# Antibody mutations at the VPS28 C-terminal domain

The target is the C-terminal domain of vacuolar protein sorting-associated protein 28 (VPS28) from Saccharomyces cerevisiae.

Target sequence: FNAKYVAEATGNFITVMDALKLNYNAKDQLHPLLAELLISINRVTRDDFENRSKLIDWIVRINKLSIGDTLTETQIRELLFDLELAYKSFYALLD

Starting antibody Fv, numbered sequentially along each chain: VH: QVQLVQSGAEVKKPGASVKVSCKASGYVDDMYLMHWVRQAPGQGLEWMGYIMMSLGIIKYNEKFRGKATMTSDTSASTAYMELSSLRSDDTAVYYCARELDGSPTLGYWGQGTTVTVSS VL: DIVMTQSPSTLSASVGDRVTITCKASQDIDDDLAWYQQKPGKAPKLLISDASTLQSGVPSRFSGSGSGTEFTLTISSLQPDDFATYFCQQDKKTPFTFGQGTKLEIK

Structure prediction before any mutation:
Amino acid sequence: FNAKYVAEATGNFITVMDALKLNYNAKDQLHPLLAELLISINRVTRDDFENRSKLIDWIVRINKLSIGDTLTETQIRELLFDLELAYKSFYALLD
Amino acid sequence: QVQLVQSGAEVKKPGASVKVSCKASGYVDDMYLMHWVRQAPGQGLEWMGYIMMSLGIIKYNEKFRGKATMTSDTSASTAYMELSSLRSDDTAVYYCARELDGSPTLGYWGQGTTVTVSS
Amino acid sequence: DIVMTQSPSTLSASVGDRVTITCKASQDIDDDLAWYQQKPGKAPKLLISDASTLQSGVPSRFSGSGSGTEFTLTISSLQPDDFATYFCQQDKKTPFTFGQGTKLEIK
Repeated sequence: FNAKYVAEATGNFITVMDALKLNYNAKDQLHPLLAELLISINRVTRDDFENRSKLIDWIVRINKLSIGDTLTETQIRELLFDLELAYKSFYALLD
Repeated sequence: QVQLVQSGAEVKKPGASVKVSCKASGYVDDMYLMHWVRQAPGQGLEWMGYIMMSLGIIKYNEKFRGKATMTSDTSASTAYMELSSLRSDDTAVYYCARELDGSPTLGYWGQGTTVTVSS
Repeated sequence: DIVMTQSPSTLSASVGDRVTITCKASQDIDDDLAWYQQKPGKAPKLLISDASTLQSGVPSRFSGSGSGTEFTLTISSLQPDDFATYFCQQDKKTPFTFGQGTKLEIK
């Protein structure tokens, strides 16, 4: 694995999860962060890992929202949970 | 091998629009980024943005936001770029280019599409 | 935006010469720099990625070096096929900007 791209993906995971913990919920706040996360993951690996597909599903769902739409608090908690598992699995893949 | 084949040259009048296509073959992972680069006559290269083929995730160079619209058709392995409200200074060669695996570096280039805007 | 500045803008040289083209970034880009060759009427061709990684099929007389803000492309013994325009590009941060180009001409 390329060490610099691993660091970028890790930083992007932290950035998105921190934004969610701070209750950022708008499409125009979250979609760019999730897109950057997916792109940085793809530069490390194209292999599957647990919850990679859920990250993609969330991006598809959020992309369909209108400008100015927000996620509910329940959706934010679900997204954060899914990303925490995805990060864990991504981290385990690097071993 | 990866090959990118672009649509043919276009001659347009000011105010018209044009849609350039870029068909990818060889290796098709539908999460790769397709970039667009323009080159005005006698000028250097300008990065316009990229699109992720499968999800339609797009990044524009802000200079071209509102001028360029990028789309894709994953089932046809084709990226599109539409230029709107054409002006004479939109005259250029427009290239599509695909990243190397695991890098934003542009390893594969289309042959270019010449768009000429004249009255 | 990261500004990429190439020097010289035009370089005249003879077959067999050693030539050096410089690319400077307005801020630290690590080693995230690519070099491209372009001949008239043709698409750019990637020569070097990550400042120094020579691409498959590119002659070994081409080499790249540098990191941070200053980078060089060197052709150790110029061949007739090398007369072209050369561009650097940073690919650290969008927009992925190019240098203005260096035209390498026969003397």

All structures and binding outcomes here are computed predictions, with no affinity measurements behind them.

## CDR-H1 and CDR-L1 at the target's helices

The first variant is VH M31E, replacing a methionine that rests against target L38 and I56. It ranks higher than the starting design and becomes the parent sequence. The glutamate forms a hydrogen bond with target N42 and a salt bridge with target R52, suggesting that these polar partners offer more than the nearby hydrophobic surface.

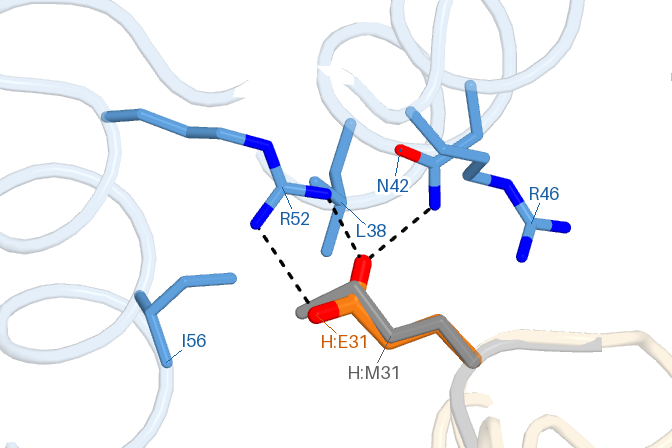
VH M31E beside target L38, N42, R52 and I56, with the old side chain gray, the new one orange and target residues blue. These views use one predicted model apiece and draw its polar contacts as dashes; the text counts only contacts that most of the models share.

VL D32Y changes an aspartate that forms a salt bridge with target K4. The predicted effect is neutral, so the parent sequence stays. The tyrosine lies against target K4, Y5 and E8 and hydrogen-bonds to E8, while VL D50 pairs with target K4. These gains may merely offset the loss of the original salt bridge and of a backbone hydrogen bond between VH L55 and target N63.

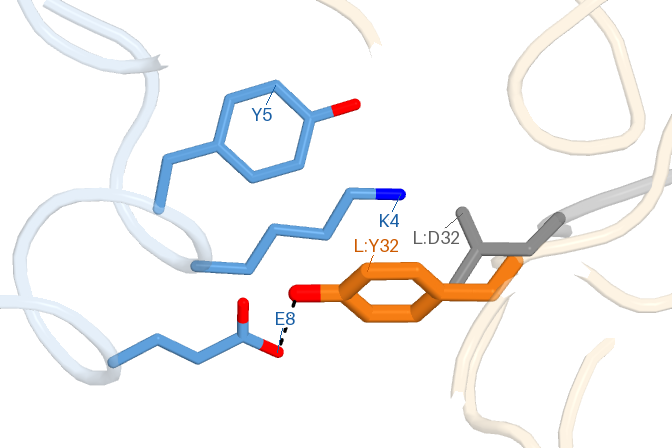
VL D32Y with target K4, Y5 and E8.

## The VH loops around target I39 and R43

VH G56N/G102K replaces two glycines: G56 has no lasting contact, and G102 only grazes target Y5 and R43. By the model, this variant is more likely to bind, and both mutations are carried forward. VH K102 packs against target R43 and V44, while VH N56 remains unengaged. Elsewhere, VH L55 reaches target I59, and VH D101 gains a backbone hydrogen bond to target R46. The lysine's hydrocarbon stem plausibly supplies packing that glycine cannot, though neither mutation is tested alone.

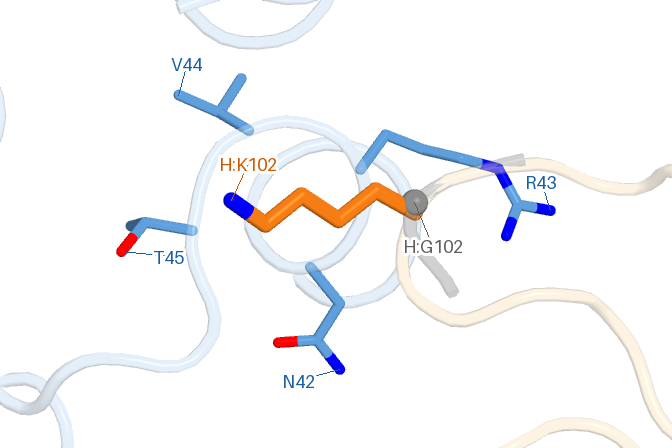
VH G102K with target N42, R43, V44 and T45.

Next, VH L33A is combined with VL K93S. The leucine sits against target I39, and the lysine has no regular partner. The variant ranks far lower and is dropped. The antibody adopts a different pose, with VH A33 just brushing target R77 and VL S93 brushing target N25. Losing a hydrophobic anchor on target I39 is the likelier cause, but the VL mutation may contribute.

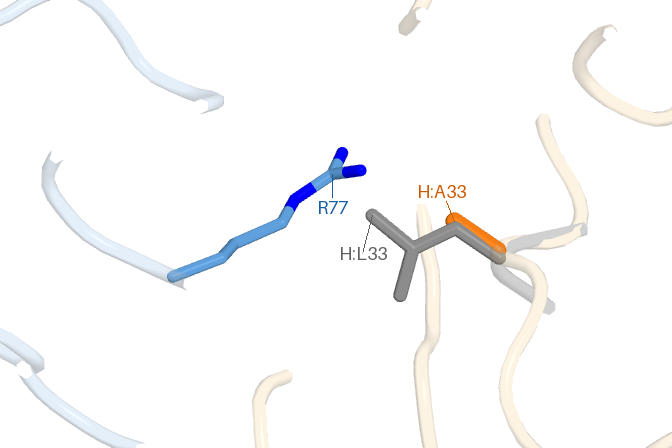
VH L33A near target R77, with the previous binder overlaid on the variant's pose.

## The target's arginines and neighboring hydrophobic surface

VH D29W/E99A changes two acids that form salt bridges with target R46 and R43, respectively. It is predicted to bind much more weakly, and the parent sequence is retained. Neither new residue holds a contact, and several other interactions disappear, including a salt bridge from VH K59 to target E36. Charge pairing with the arginines probably matters, although the two losses cannot be weighed separately.

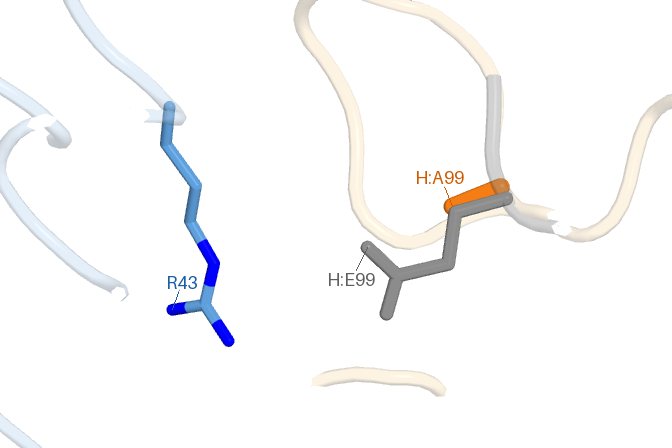
VH E99A with target R43.

In VH D29E/L55I, the original aspartate pairs with target R46, while the leucine touches target I56 and I59 and makes a backbone hydrogen bond with N63. The ranking hardly moves, and neither mutation is kept. VH E29 only skims target R46, but VH E99 picks up a salt bridge to it, and VH I55 settles on target I59 and V60. Preserving charge and hydrophobic character seems to let the contacts rearrange at little cost.

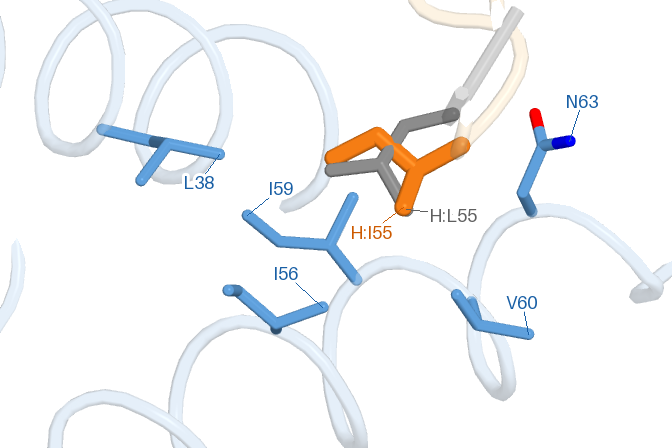
VH L55I with target L38, I56, I59, V60 and N63.

VH E31L/K102L replaces the glutamate bonded to target N42 and R52 and the lysine lying on target R43 and V44. By the model, binding is about as likely as before, so the parent sequence stands. VH L31 makes a backbone hydrogen bond with target R46, VH L102 packs against target R43 and T45, and the salt bridges of VH D29 and K59 are lost. A gain at position 102 could be masking a loss at 31.

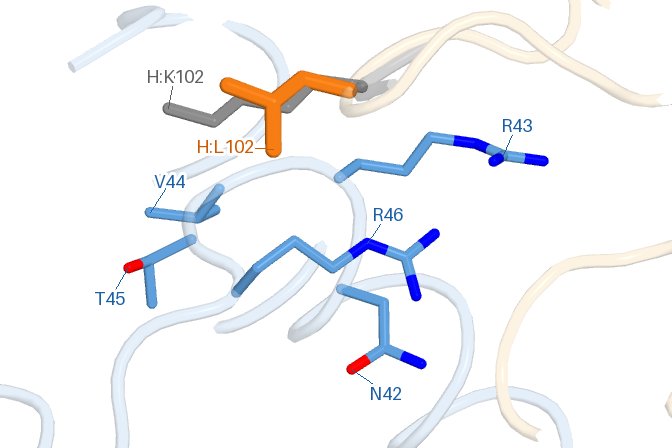
VH K102L beside the target stretch from N42 to R46.

VH E31L/D101Q changes the same glutamate, the partner of target N42 and R52, along with an aspartate that has a backbone hydrogen bond to target R46. The predicted effect is negative, and the variant is set aside. VH L31 makes only glancing contacts, while VH Q101 and K102 lean on target R46. VL D30 also loses its salt bridge to target K4. Removing two acids near target arginines may explain the decline.

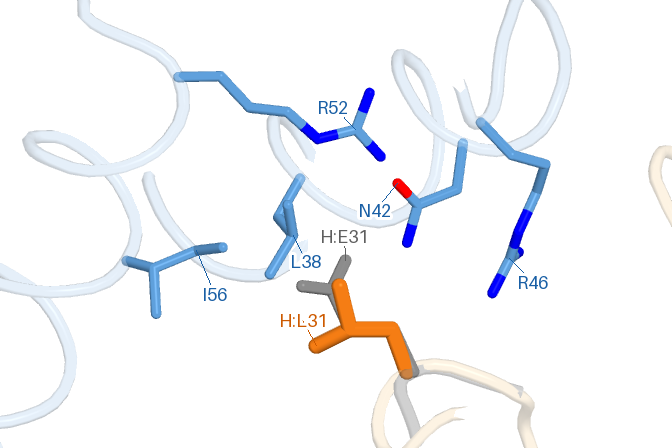
VH E31L with target L38, N42, R46, R52 and I56.

VH D101E lengthens that aspartate at target R46 by one carbon. It ranks level with the parent sequence and is not adopted. The backbone hydrogen bond persists, although VH K59 loses its pairing with target E36. The extra reach apparently finds nothing useful.

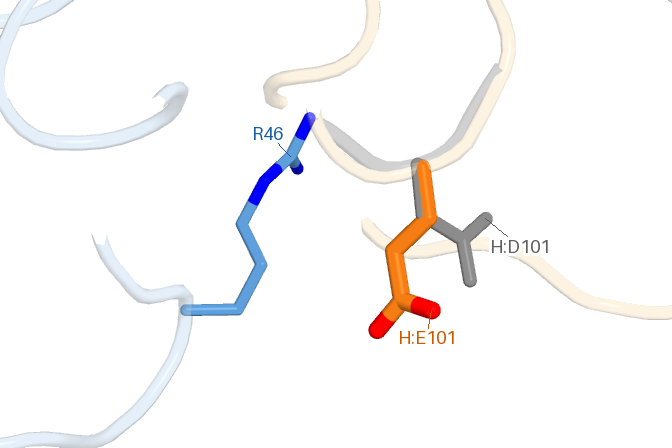
VH D101E with target R46.

VH Y32Q/I57L alters a tyrosine resting on target R46 and an isoleucine resting on target A35. Predicted binding is essentially unchanged, as is the parent sequence. VH L57 still covers target A35, whereas VH Q32 scarcely reaches target R46. The VH D101 hydrogen bond and VL D30 salt bridge also go. The aromatic ring appears dispensable, and either aliphatic isomer seems to suit position 57.

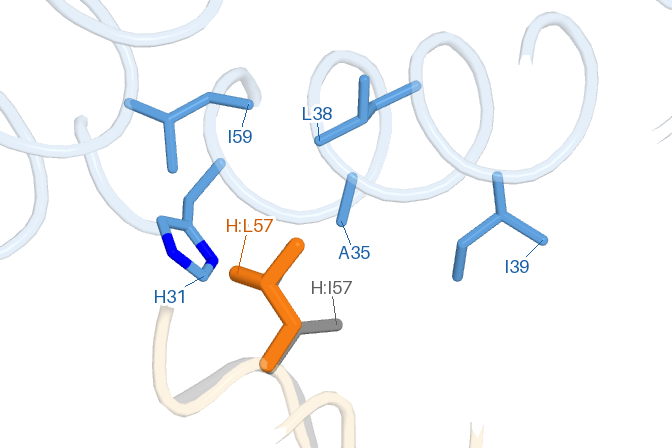
VH I57L with target H31, A35, L38, I39 and I59.

VH Y32A/K102L again replaces the tyrosine on target R46, this time with the lysine on target R43 and V44 changed too. The variant ranks slightly higher and becomes the parent sequence. VH L102 lies against target R43 and T45, VH A32 has little contact with target R46, and VH D101 loses its hydrogen bond. Leucine may preserve packing while removing a positive charge beside an arginine, though the small gain cannot be assigned to either mutation.

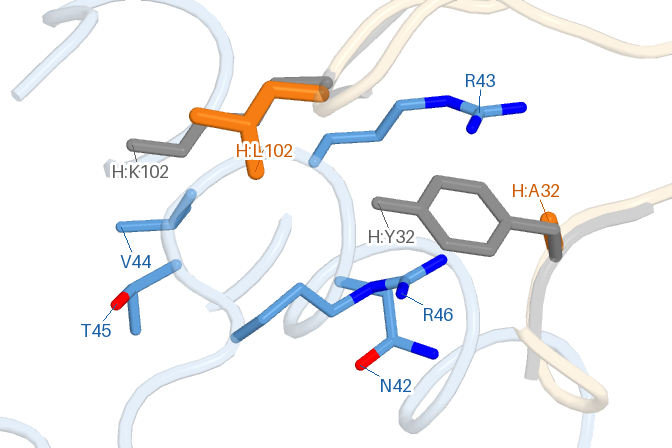
VH Y32A/K102L with target N42, R43, V44, T45 and R46.

VH L55V/D101E changes the leucine that contacts target I56, I59 and N63, plus an aspartate now without a stable partner. The predicted effect is negligible, and neither mutation is carried forward. VH V55 packs against target I59 and V60, VH I57 also reaches target I59, and VH E101 stays unengaged. This hydrophobic patch seems to accept several branched side chains.

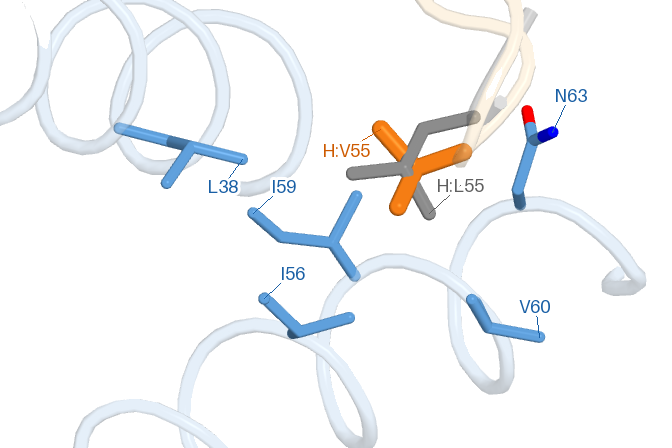
VH L55V with target L38, I56, I59, V60 and N63.

## CDR-H1 at target N42 and R52

VH E31Q puts an amide in place of the acid bonded to target N42 and R52. This variant is predicted to bind more weakly and is not kept. The glutamine retains the hydrogen bond to target N42 and touches L38, but the salt bridge to R52 is gone, as is the one between VL D30 and target K4. Because glutamine and glutamate are similar in size, this single mutation points to charge as the useful property.

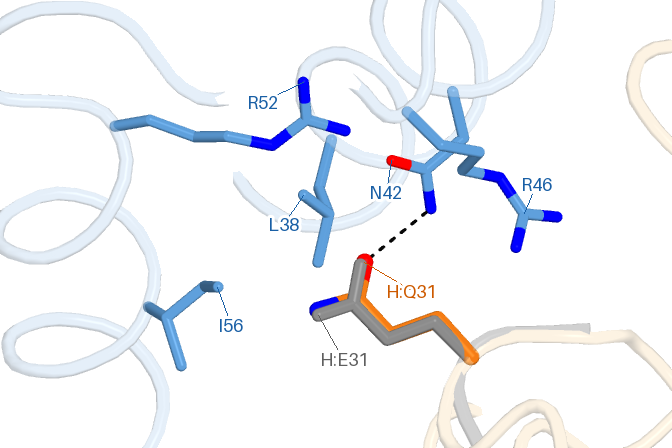
VH E31Q with target L38, N42, R46, R52 and I56.

VH E31Q is then paired with VL K93G, changing both the partner of target N42 and R52 and a lysine with no persistent contact. By the model, the variant is far less likely to bind, and the parent sequence remains. The antibody cannot be placed reliably on the target, so contacts do not explain the result. The drop exceeds that of VH E31Q alone, perhaps because glycine loosens CDR-L3.

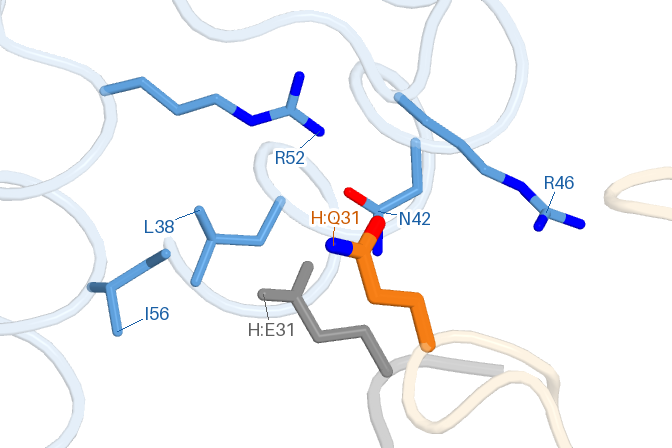
VH E31Q shown with target L38, N42, R46, R52 and I56.

## The interface as a whole

The best design overall carries VH M31E/Y32A/G56N/G102L, with VL unchanged. It ranks far higher than the starting design, and its interface is predicted with confidence.

Final sequence: VH: QVQLVQSGAEVKKPGASVKVSCKASGYVDDEALMHWVRQAPGQGLEWMGYIMMSLNIIKYNEKFRGKATMTSDTSASTAYMELSSLRSDDTAVYYCARELDLSPTLGYWGQGTTVTVSS VL: DIVMTQSPSTLSASVGDRVTITCKASQDIDDDLAWYQQKPGKAPKLLISDASTLQSGVPSRFSGSGSGTEFTLTISSLQPDDFATYFCQQDKKTPFTFGQGTKLEIK

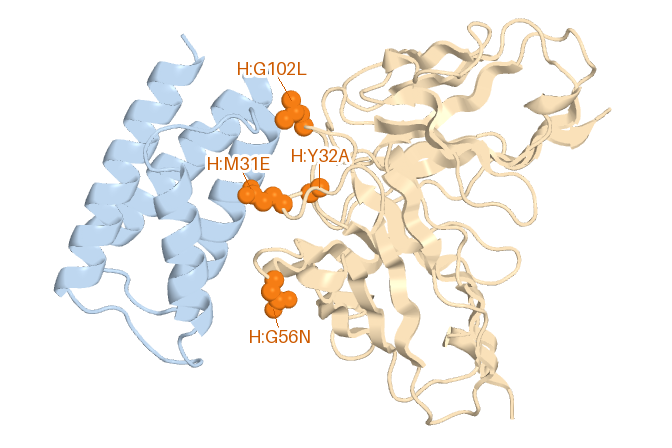
The final complex, with the target pale blue, the binder pale orange and side chains that differ from the start as orange spheres.

The predictions favor acids facing this target's basic residues: VH E31 at target R52, VH D29 at target R46, VH E99 at target R43, and VL D30, D31 and D32 around target K4. The evidence is clearest for VH E31, although leucine there breaks even when accompanied by VH K102L. VL position 32 also tolerates tyrosine.

They also favor hydrophobic packing, with VH L33 and Y50 on target I39, VH M52 on target L38, and VH L102 and P104 on target R43. VH positions 55 and 57, over target I59 and A35, accept each branched aliphatic residue tried, and VH position 32 needs no ring.

The changes to avoid, by the model, are neutralizing VH E31 on its own and removing the VH D29 and E99 acids together. Shortening VH L33 and replacing VL K93 also call for caution: neither is tested alone, but every variant containing either ranks far lower.